Client: Which surface does my nanobody cover on its target, a STAS domain-containing protein from Gluconobacter?

Target sequence: MDVLVLPEMLDTGYAVPFSELLKNEDKGFCLDGSHVARVGGLCFQLMVSAYRTAQQQNASFEIRNASDAMRESLRIMGGDFLLTAGEKA

Starting nanobody: QVQLVESGGGMVQPGGSLRLSCAASGFPFRYYAMSWVRRAPGKGPEWVSSIEHAGGSALYADSVKGRFTISRDNAKNTLYLQMNSLKPEDTALYYCAKTKTARNIKNADWGQGTQVTVSS

Predicted starting complex, target first:
Amino acid sequence: MDVLVLPEMLDTGYAVPFSELLKNEDKGFCLDGSHVARVGGLCFQLMVSAYRTAQQQNASFEIRNASDAMRESLRIMGGDFLLTAGEKA
Amino acid sequence: QVQLVESGGGMVQPGGSLRLSCAASGFPFRYYAMSWVRRAPGKGPEWVSSIEHAGGSALYADSVKGRFTISRDNAKNTLYLQMNSLKPEDTALYYCAKTKTARNIKNADWGQGTQVTVSS
Repeated sequence: MDVLVLPEMLDTGYAVPFSELLKNEDKGFCLDGSHVARVGGLCFQLMVSAYRTAQQQNASFEIRNASDAMRESLRIMGGDFLLTAGEKA
Repeated sequence: QVQLVESGGGMVQPGGSLRLSCAASGFPFRYYAMSWVRRAPGKGPEWVSSIEHAGGSALYADSVKGRFTISRDNAKNTLYLQMNSLKPEDTALYYCAKTKTARNIKNADWGQGTQVTVSS
């Protein structure tokens, strides 16, 4: 499983590259959040979109090694479901 | 618009060293994993090494582990491959590749390559 390692700042500057990297995945999505210090609104919406796409394609979505900062950002934005999507049996 | 220009290849004796460089432009280099891929005469592409965008995590093919070191300088948009203890089987055209993830060279953007020849 190829893992996309996320940068420290998931801000507006990363949004276009992030959308490109998330495009047309045929094996689902696996993201490594270990370096993440900040999650901006655009990158959050891109992750939600990737999650919805994976569900529609009967493919997986997983965030591995999410940092404390990433977890807190997602909690505040209402995105806890992104953290648990890959953990369900 | 993606441009990848490899350099630093040449002819060396077995046991020698070379340092390859790849100048990148036309994309935000710091956000992408980068790889070295090689083509030996008469063979298909072989993944050599990859480095994630932050420069902290590197992967190597078993055949080059301990001898090759990948690195990057995001301020200069440049990828490097330090090659030590070179062997005749390392002779190949070496390509810099922009990849979606480490190790995955499928649908990568590639440069023109730089030739490395290891012979007596």

Consultant: It covers a loop stretch at the target's N-terminal end, the following helix and the loop just beyond. All structures and outcomes here are a model's computed predictions, not measurements. Numbering runs sequentially along each chain, without an antibody scheme. Each variant is built on and compared with the best design so far, the reference.

Client: The binder's H53, in CDR2, touches target V5 and P7 and hydrogen-bonds to the V5 backbone. What does H53Y do?

Consultant: It is predicted to be harmful, and the model cannot place this variant reliably. Tyrosine's larger ring may fit poorly against this loop.

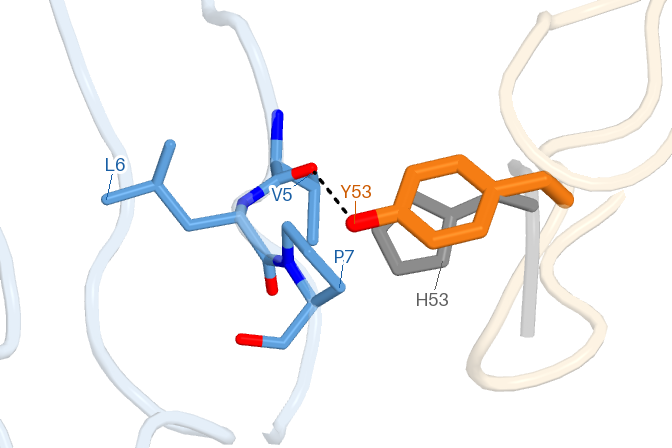
H53Y beside target V5, L6 and P7, with the old side chain gray, the new one orange and target residues blue. Each close-up shows one of several predicted models, with close polar atoms joined by dashes; the text goes by what most predictions agree on, which may be fewer bonds.

Client: In CDR1, P28 grazes target P17, while Y31 lies against target G13, Y14 and P17. What about P28I+Y31N?

Consultant: This scores below the reference, with no dependable binding arrangement. Small, polar asparagine probably covers the helix less well than tyrosine, though either replacement could be responsible.

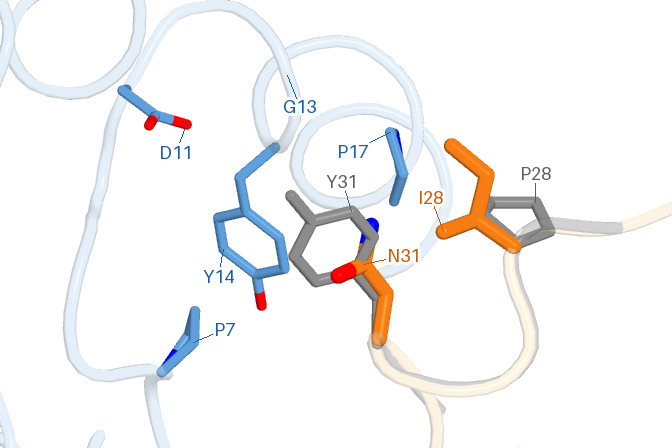
P28I+Y31N overlaid on the reference pose, near target P7, G13, Y14 and P17.

Client: Y32, also in CDR1, contacts target P17, E20 and L21 and hydrogen-bonds to E20. How does Y32D fare?

Consultant: The predicted effect is negative, and the new contacts are uncertain. Aspartate removes the ring and would bring a negative charge near target E20, both plausible costs.

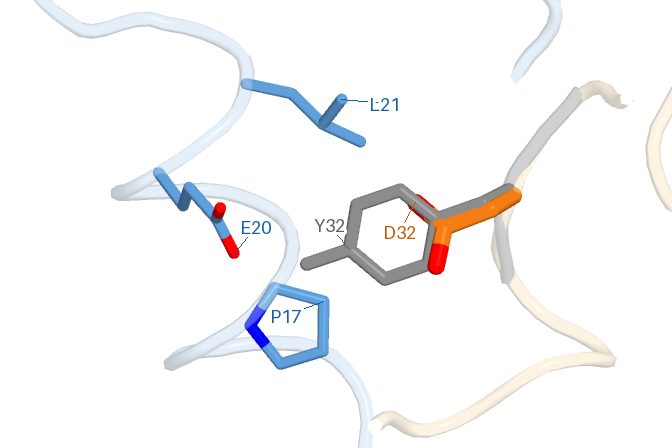
Y32D overlaid on the reference pose, near target P17, E20 and L21.

Client: T101, in CDR3, rests on target D2, V3 and L4, and the binder's P28 only brushes target P17. What happens with P28L+T101Y?

Consultant: The pair is predicted to be helpful and becomes the reference. L28 settles against target P17. Y101 keeps threonine's contacts and adds a hydrogen bond to target E25, while the binder's K100 gains one to the backbone of target L21. Fuller nonpolar contact and tyrosine's longer reach may both contribute, but their shares cannot be separated.

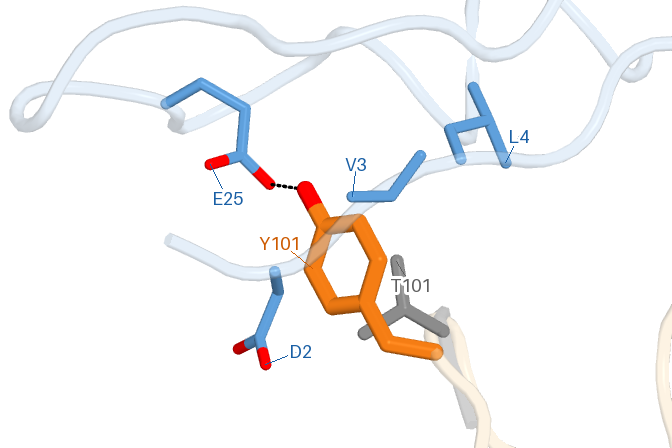
T101Y beside target D2, V3, L4 and E25.

Client: E52, in CDR2, touches target V5, and Y101 now links target D2, V3 and L4 with E25. And E52D+Y101G?

Consultant: That variant is far less likely to bind, by the model, and has no reliable placement. Glycine removes the whole tyrosine side chain and loosens the loop, while aspartate may fall short of target V5.

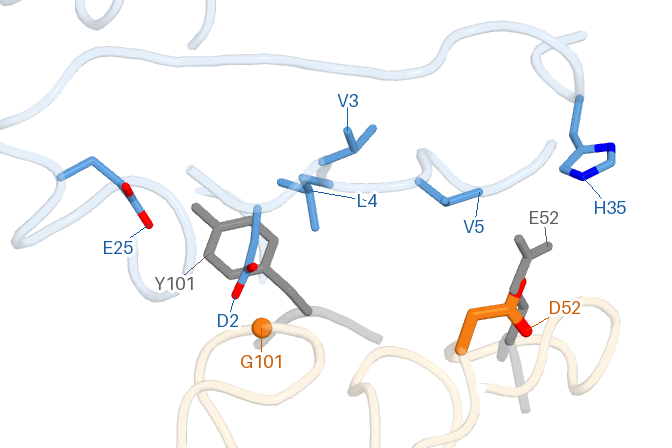
E52D+Y101G near target D2, V3, L4, V5 and E25.

Client: The binder's L28 and Y31 share target P17, and Y31 also covers G13 and Y14. What does L28D+Y31W give?

Consultant: It is predicted to destabilize the complex. D28 makes no lasting contact, W31 touches target P7, Y14 and P17 but not G13, and the binder's Y32 stops packing against target E20. A charge may be a poor partner for proline, or the bulkier ring may shift CDR1.

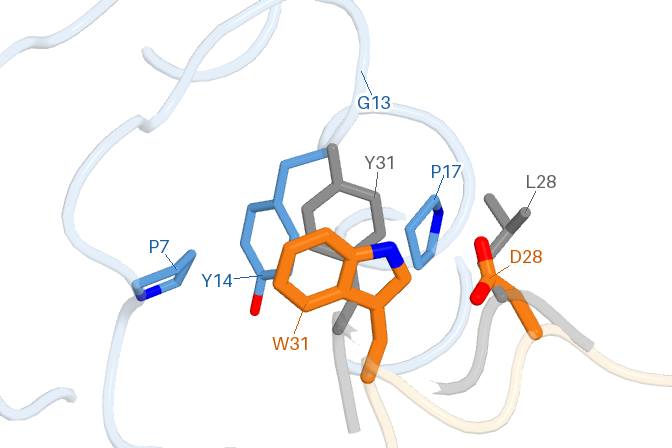
L28D+Y31W beside target P7, G13, Y14 and P17.

Client: K100, in CDR3, leans on target L21, hydrogen-bonds to the L21 and K23 backbones and forms a salt bridge with E25, which the binder's Y101 also reaches. What about K100V+Y101K?

Consultant: It scores far below the reference, leaving no trustworthy contacts to read. Valine cannot make lysine's polar bonds, and a lysine one position along apparently does not compensate, though losing the tyrosine could be enough by itself.

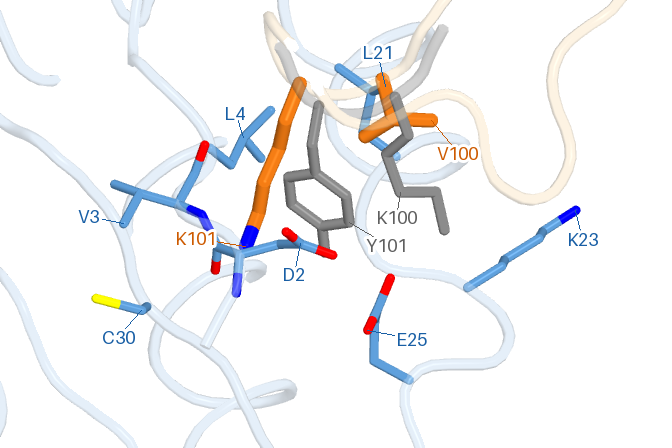
K100V+Y101K overlaid on the reference pose, near target D2, V3, L4, L21, K23 and E25.

Client: What does E52T do alone, where glutamate lies against target V5?

Consultant: Its predicted effect is negative, and the binder's position becomes uncertain. Short, branched threonine may not reach the valine as glutamate's longer chain does.

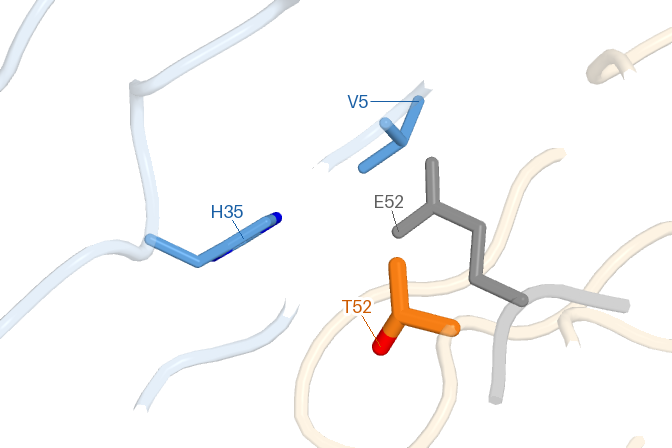
E52T beside target V5 and H35.

Client: Y32I+Y101H changes the tyrosine on target P17, E20 and L21 and the one on target D2, V3, L4 and E25. How does it compare?

Consultant: It is predicted to be very harmful, with no convincing docked structure. Isoleucine lacks the flat ring and histidine has less reach, so both contact patches may suffer.

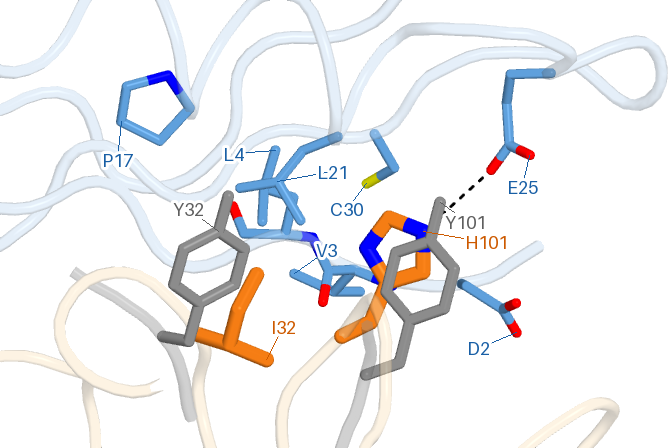
Y32I+Y101H near target D2, V3, L4, P17, L21 and E25.

Client: And Y32F, which removes the hydroxyl that bonds to target E20?

Consultant: It is predicted to be harmless, about level with the reference, which keeps Y32. F32 loses the hydrogen bond but still covers target P17, E20 and L21. That suggests the ring matters more than the hydroxyl.

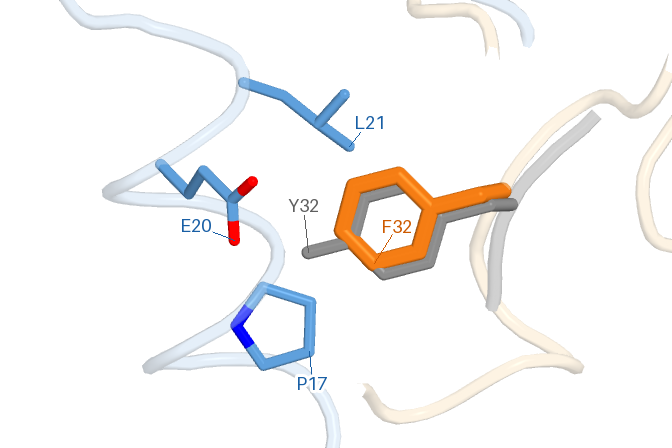
Y32F beside target P17, E20 and L21.

Client: K106, in CDR3, has no consistent contact with the target. What does K106A do?

Consultant: The predicted effect is neutral, and the replacement is not carried forward. Alanine makes no regular contact either, so this side chain probably contributes little to the interface.

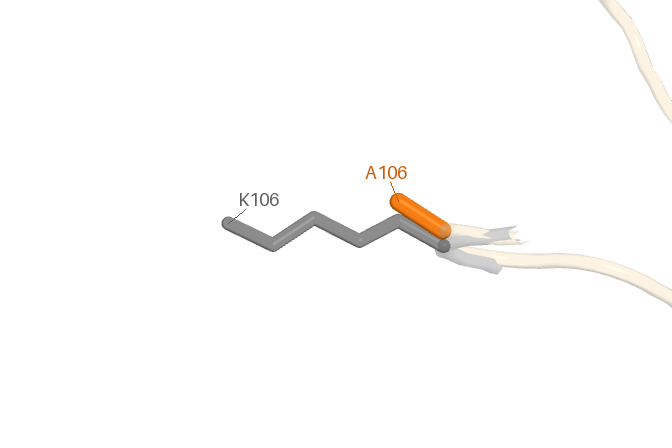
K106A, with no target residue near enough to draw.

Client: In the reference, H53 touches target P7 and bonds to the V5 backbone, while S57, also in CDR2, has no regular partner. What about H53R+S57V?

Consultant: The pair is predicted to destabilize the complex greatly, and its geometry is unresolved. Long, charged arginine may suit this nonpolar stretch poorly, although an indirect effect of S57V cannot be excluded.

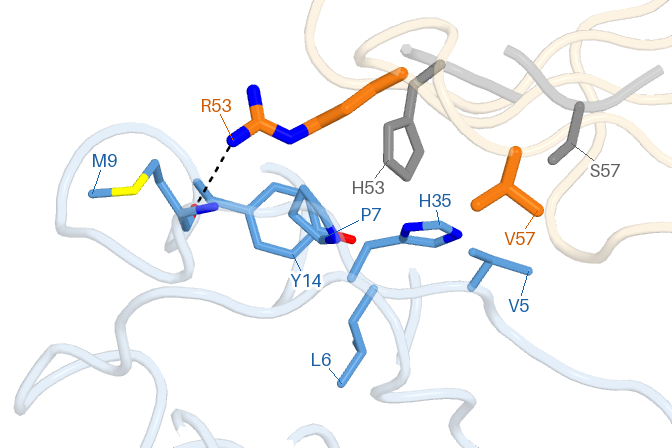
H53R+S57V near target V5, L6, P7, M9, Y14 and H35.

Client: What about Y101K by itself, replacing the ring that meets target D2, V3 and L4 and bonds to E25?

Consultant: It scores far below the reference and cannot be placed with confidence. Lysine might seem a match for the target's acidic D2 and E25, but charge apparently cannot replace the ring's broad contact. This replacement is damaging even with the binder's K100 intact.

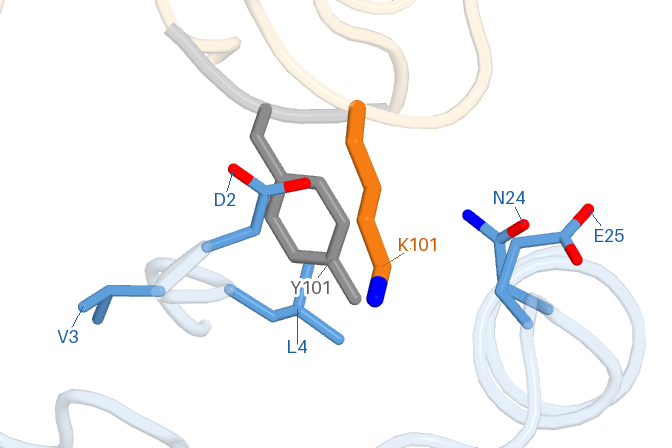
Y101K beside target D2, V3, L4, N24 and E25.

Client: N104, in CDR3, touches and hydrogen-bonds to target D2, while E52 rests on target V5. How does E52Q+N104S fare?

Consultant: It scores about the same, so the reference stands. Q52 still meets target V5, whereas S104 loses the bond and only skims target D2. Length seems to matter more than charge at position 52, and the bond from position 104 looks dispensable in this pairing.

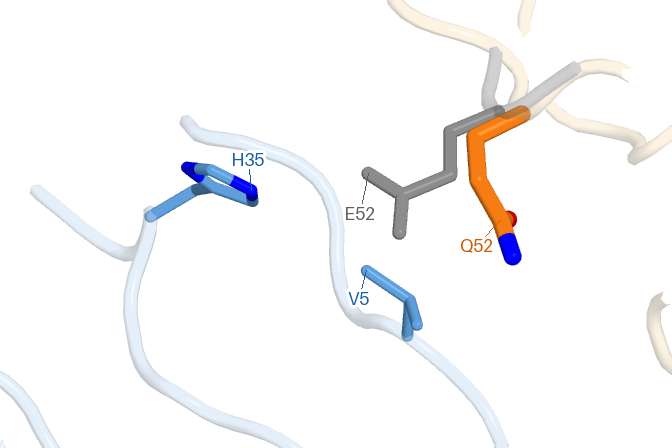
E52Q beside target V5 and H35.

Client: K98, in CDR3, forms a salt bridge with target E20. What happens with K98N?

Consultant: The variant is much less likely to bind, by the model, which finds no clear arrangement for it. Asparagine is shorter and uncharged, so losing the salt bridge is the likely cause.

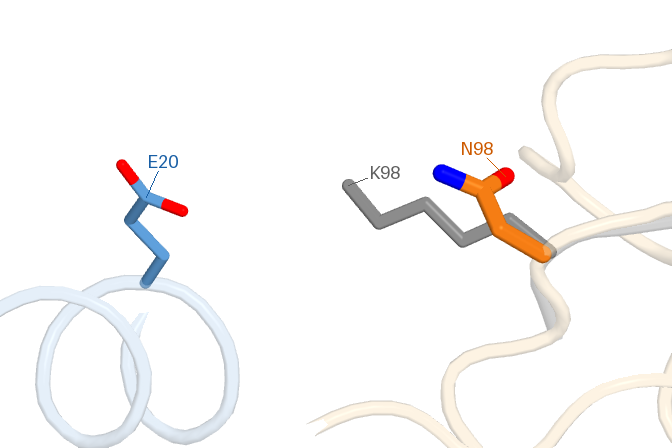
K98N beside target E20.

Client: And H53I, at the histidine that touches target P7 and bonds to the V5 backbone?

Consultant: It is predicted to stabilize the complex greatly and becomes the reference. I53 gives up the hydrogen bond but nestles against target V5, L6 and P7. A compact hydrophobic side chain probably matches this nonpolar stretch better than histidine, and better than the larger tyrosine or arginine.

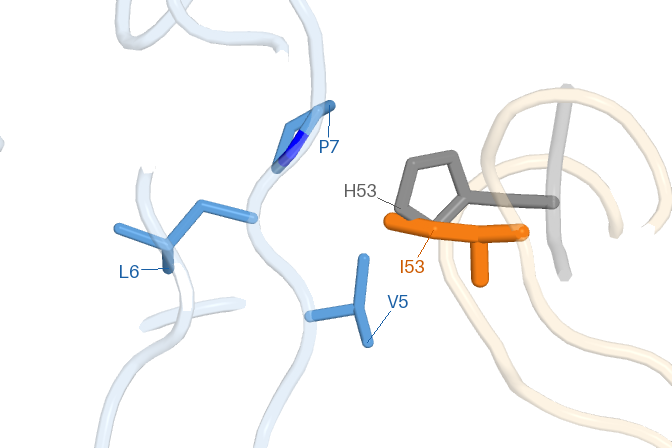
H53I beside target V5, L6 and P7.

Client: On that reference, Y101 still contacts target D2, V3 and L4 and bonds to E25. What does Y101N do?

Consultant: It is predicted to be harmful. N101 touches target D2 and bonds to the V3 backbone, but no longer reaches L4 or E25. The binder's K100 also loses its salt bridge with target E25 and its bond to the L21 backbone, suggesting that tyrosine helps hold its neighbor in place.

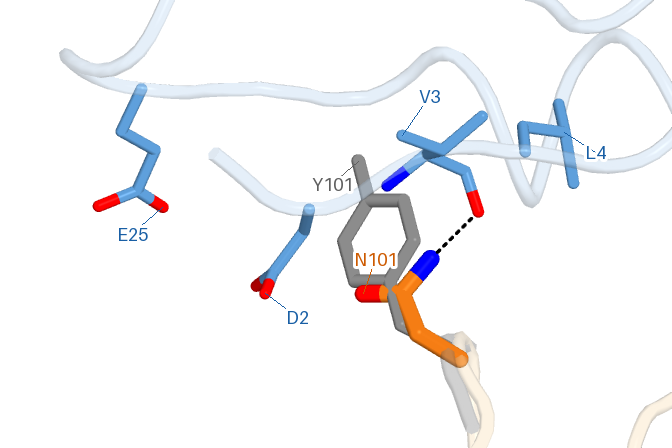
Y101N beside target D2, V3, L4 and E25.

Client: What about Y32V, where tyrosine spans target P17, E20 and L21?

Consultant: The predicted effect is strongly negative. V32 retains only a glancing contact with target L21. Since phenylalanine is tolerated here, being hydrophobic seems insufficient without a ring's size and shape.

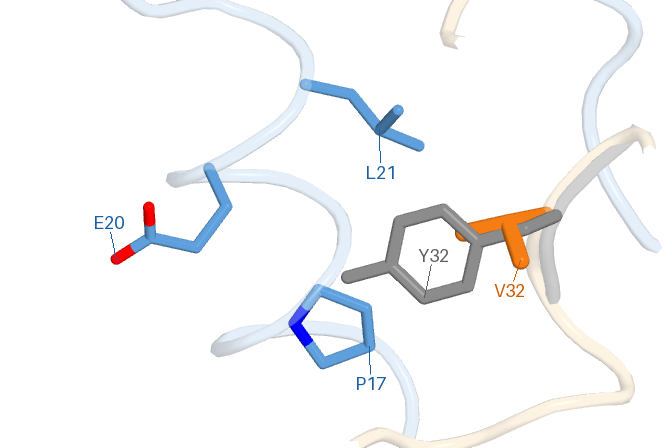
Y32V beside target P17, E20 and L21.

Client: Y31 now covers target P7, G13, Y14 and P17, and K100 bonds to target L21, K23 and E25. How does Y31Q+K100I compare?

Consultant: It scores far below the reference, with no dependable picture of the complex. Glutamine removes an aromatic surface, and isoleucine cannot form lysine's salt bridge or side-chain hydrogen bonds. Either loss, or both, could explain the drop.

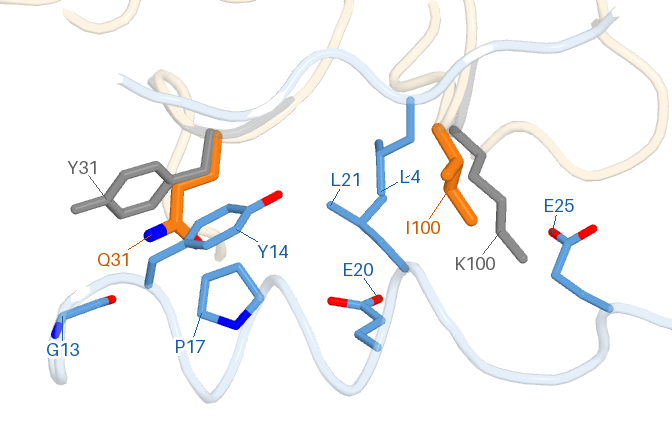
Y31Q+K100I overlaid on the reference pose, near target G13, Y14, P17, L21 and E25.

Client: Which design is best overall?

Consultant: The one carrying P28L+H53I+T101Y. It scores far above the starting nanobody, though its predicted interface is only moderately confident.

Final sequence: QVQLVESGGGMVQPGGSLRLSCAASGFLFRYYAMSWVRRAPGKGPEWVSSIEIAGGSALYADSVKGRFTISRDNAKNTLYLQMNSLKPEDTALYYCAKTKYARNIKNADWGQGTQVTVSS

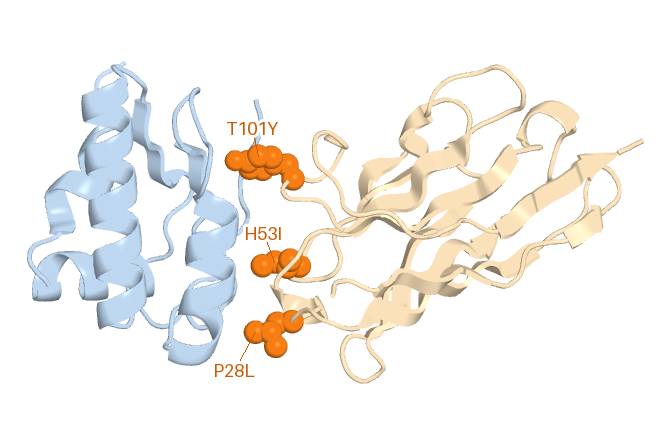
The final complex, with the target pale blue, the binder pale orange and side chains that differ from the start as orange spheres.

Client: So what does this target want from a binder?

Consultant: The predictions favor well-fitted nonpolar contacts, supported by lysines facing the target's glutamates. On the N-terminal loop, that means a compact hydrophobic residue, isoleucine, at binder position 53 against target V5, L6 and P7, and tyrosine at 101 spanning target D2, V3, L4 and E25. On the helix, it means an aromatic ring at 32, either tyrosine or phenylalanine, and lysine at 98 for target E20.

They also favor keeping the binder's L28 and Y31 on the helix and K100 beside target E25, though those positions change only in pairs, so the evidence is weaker. Position 52 appears to prefer the length of glutamate or glutamine, while 104 and 106 look more forgiving.

The predictions argue against aspartate or valine at 32, threonine at 52, tyrosine and probably arginine at 53, losing the lysine at 98, and exchanging the tyrosine at 101 for a small or charged side chain.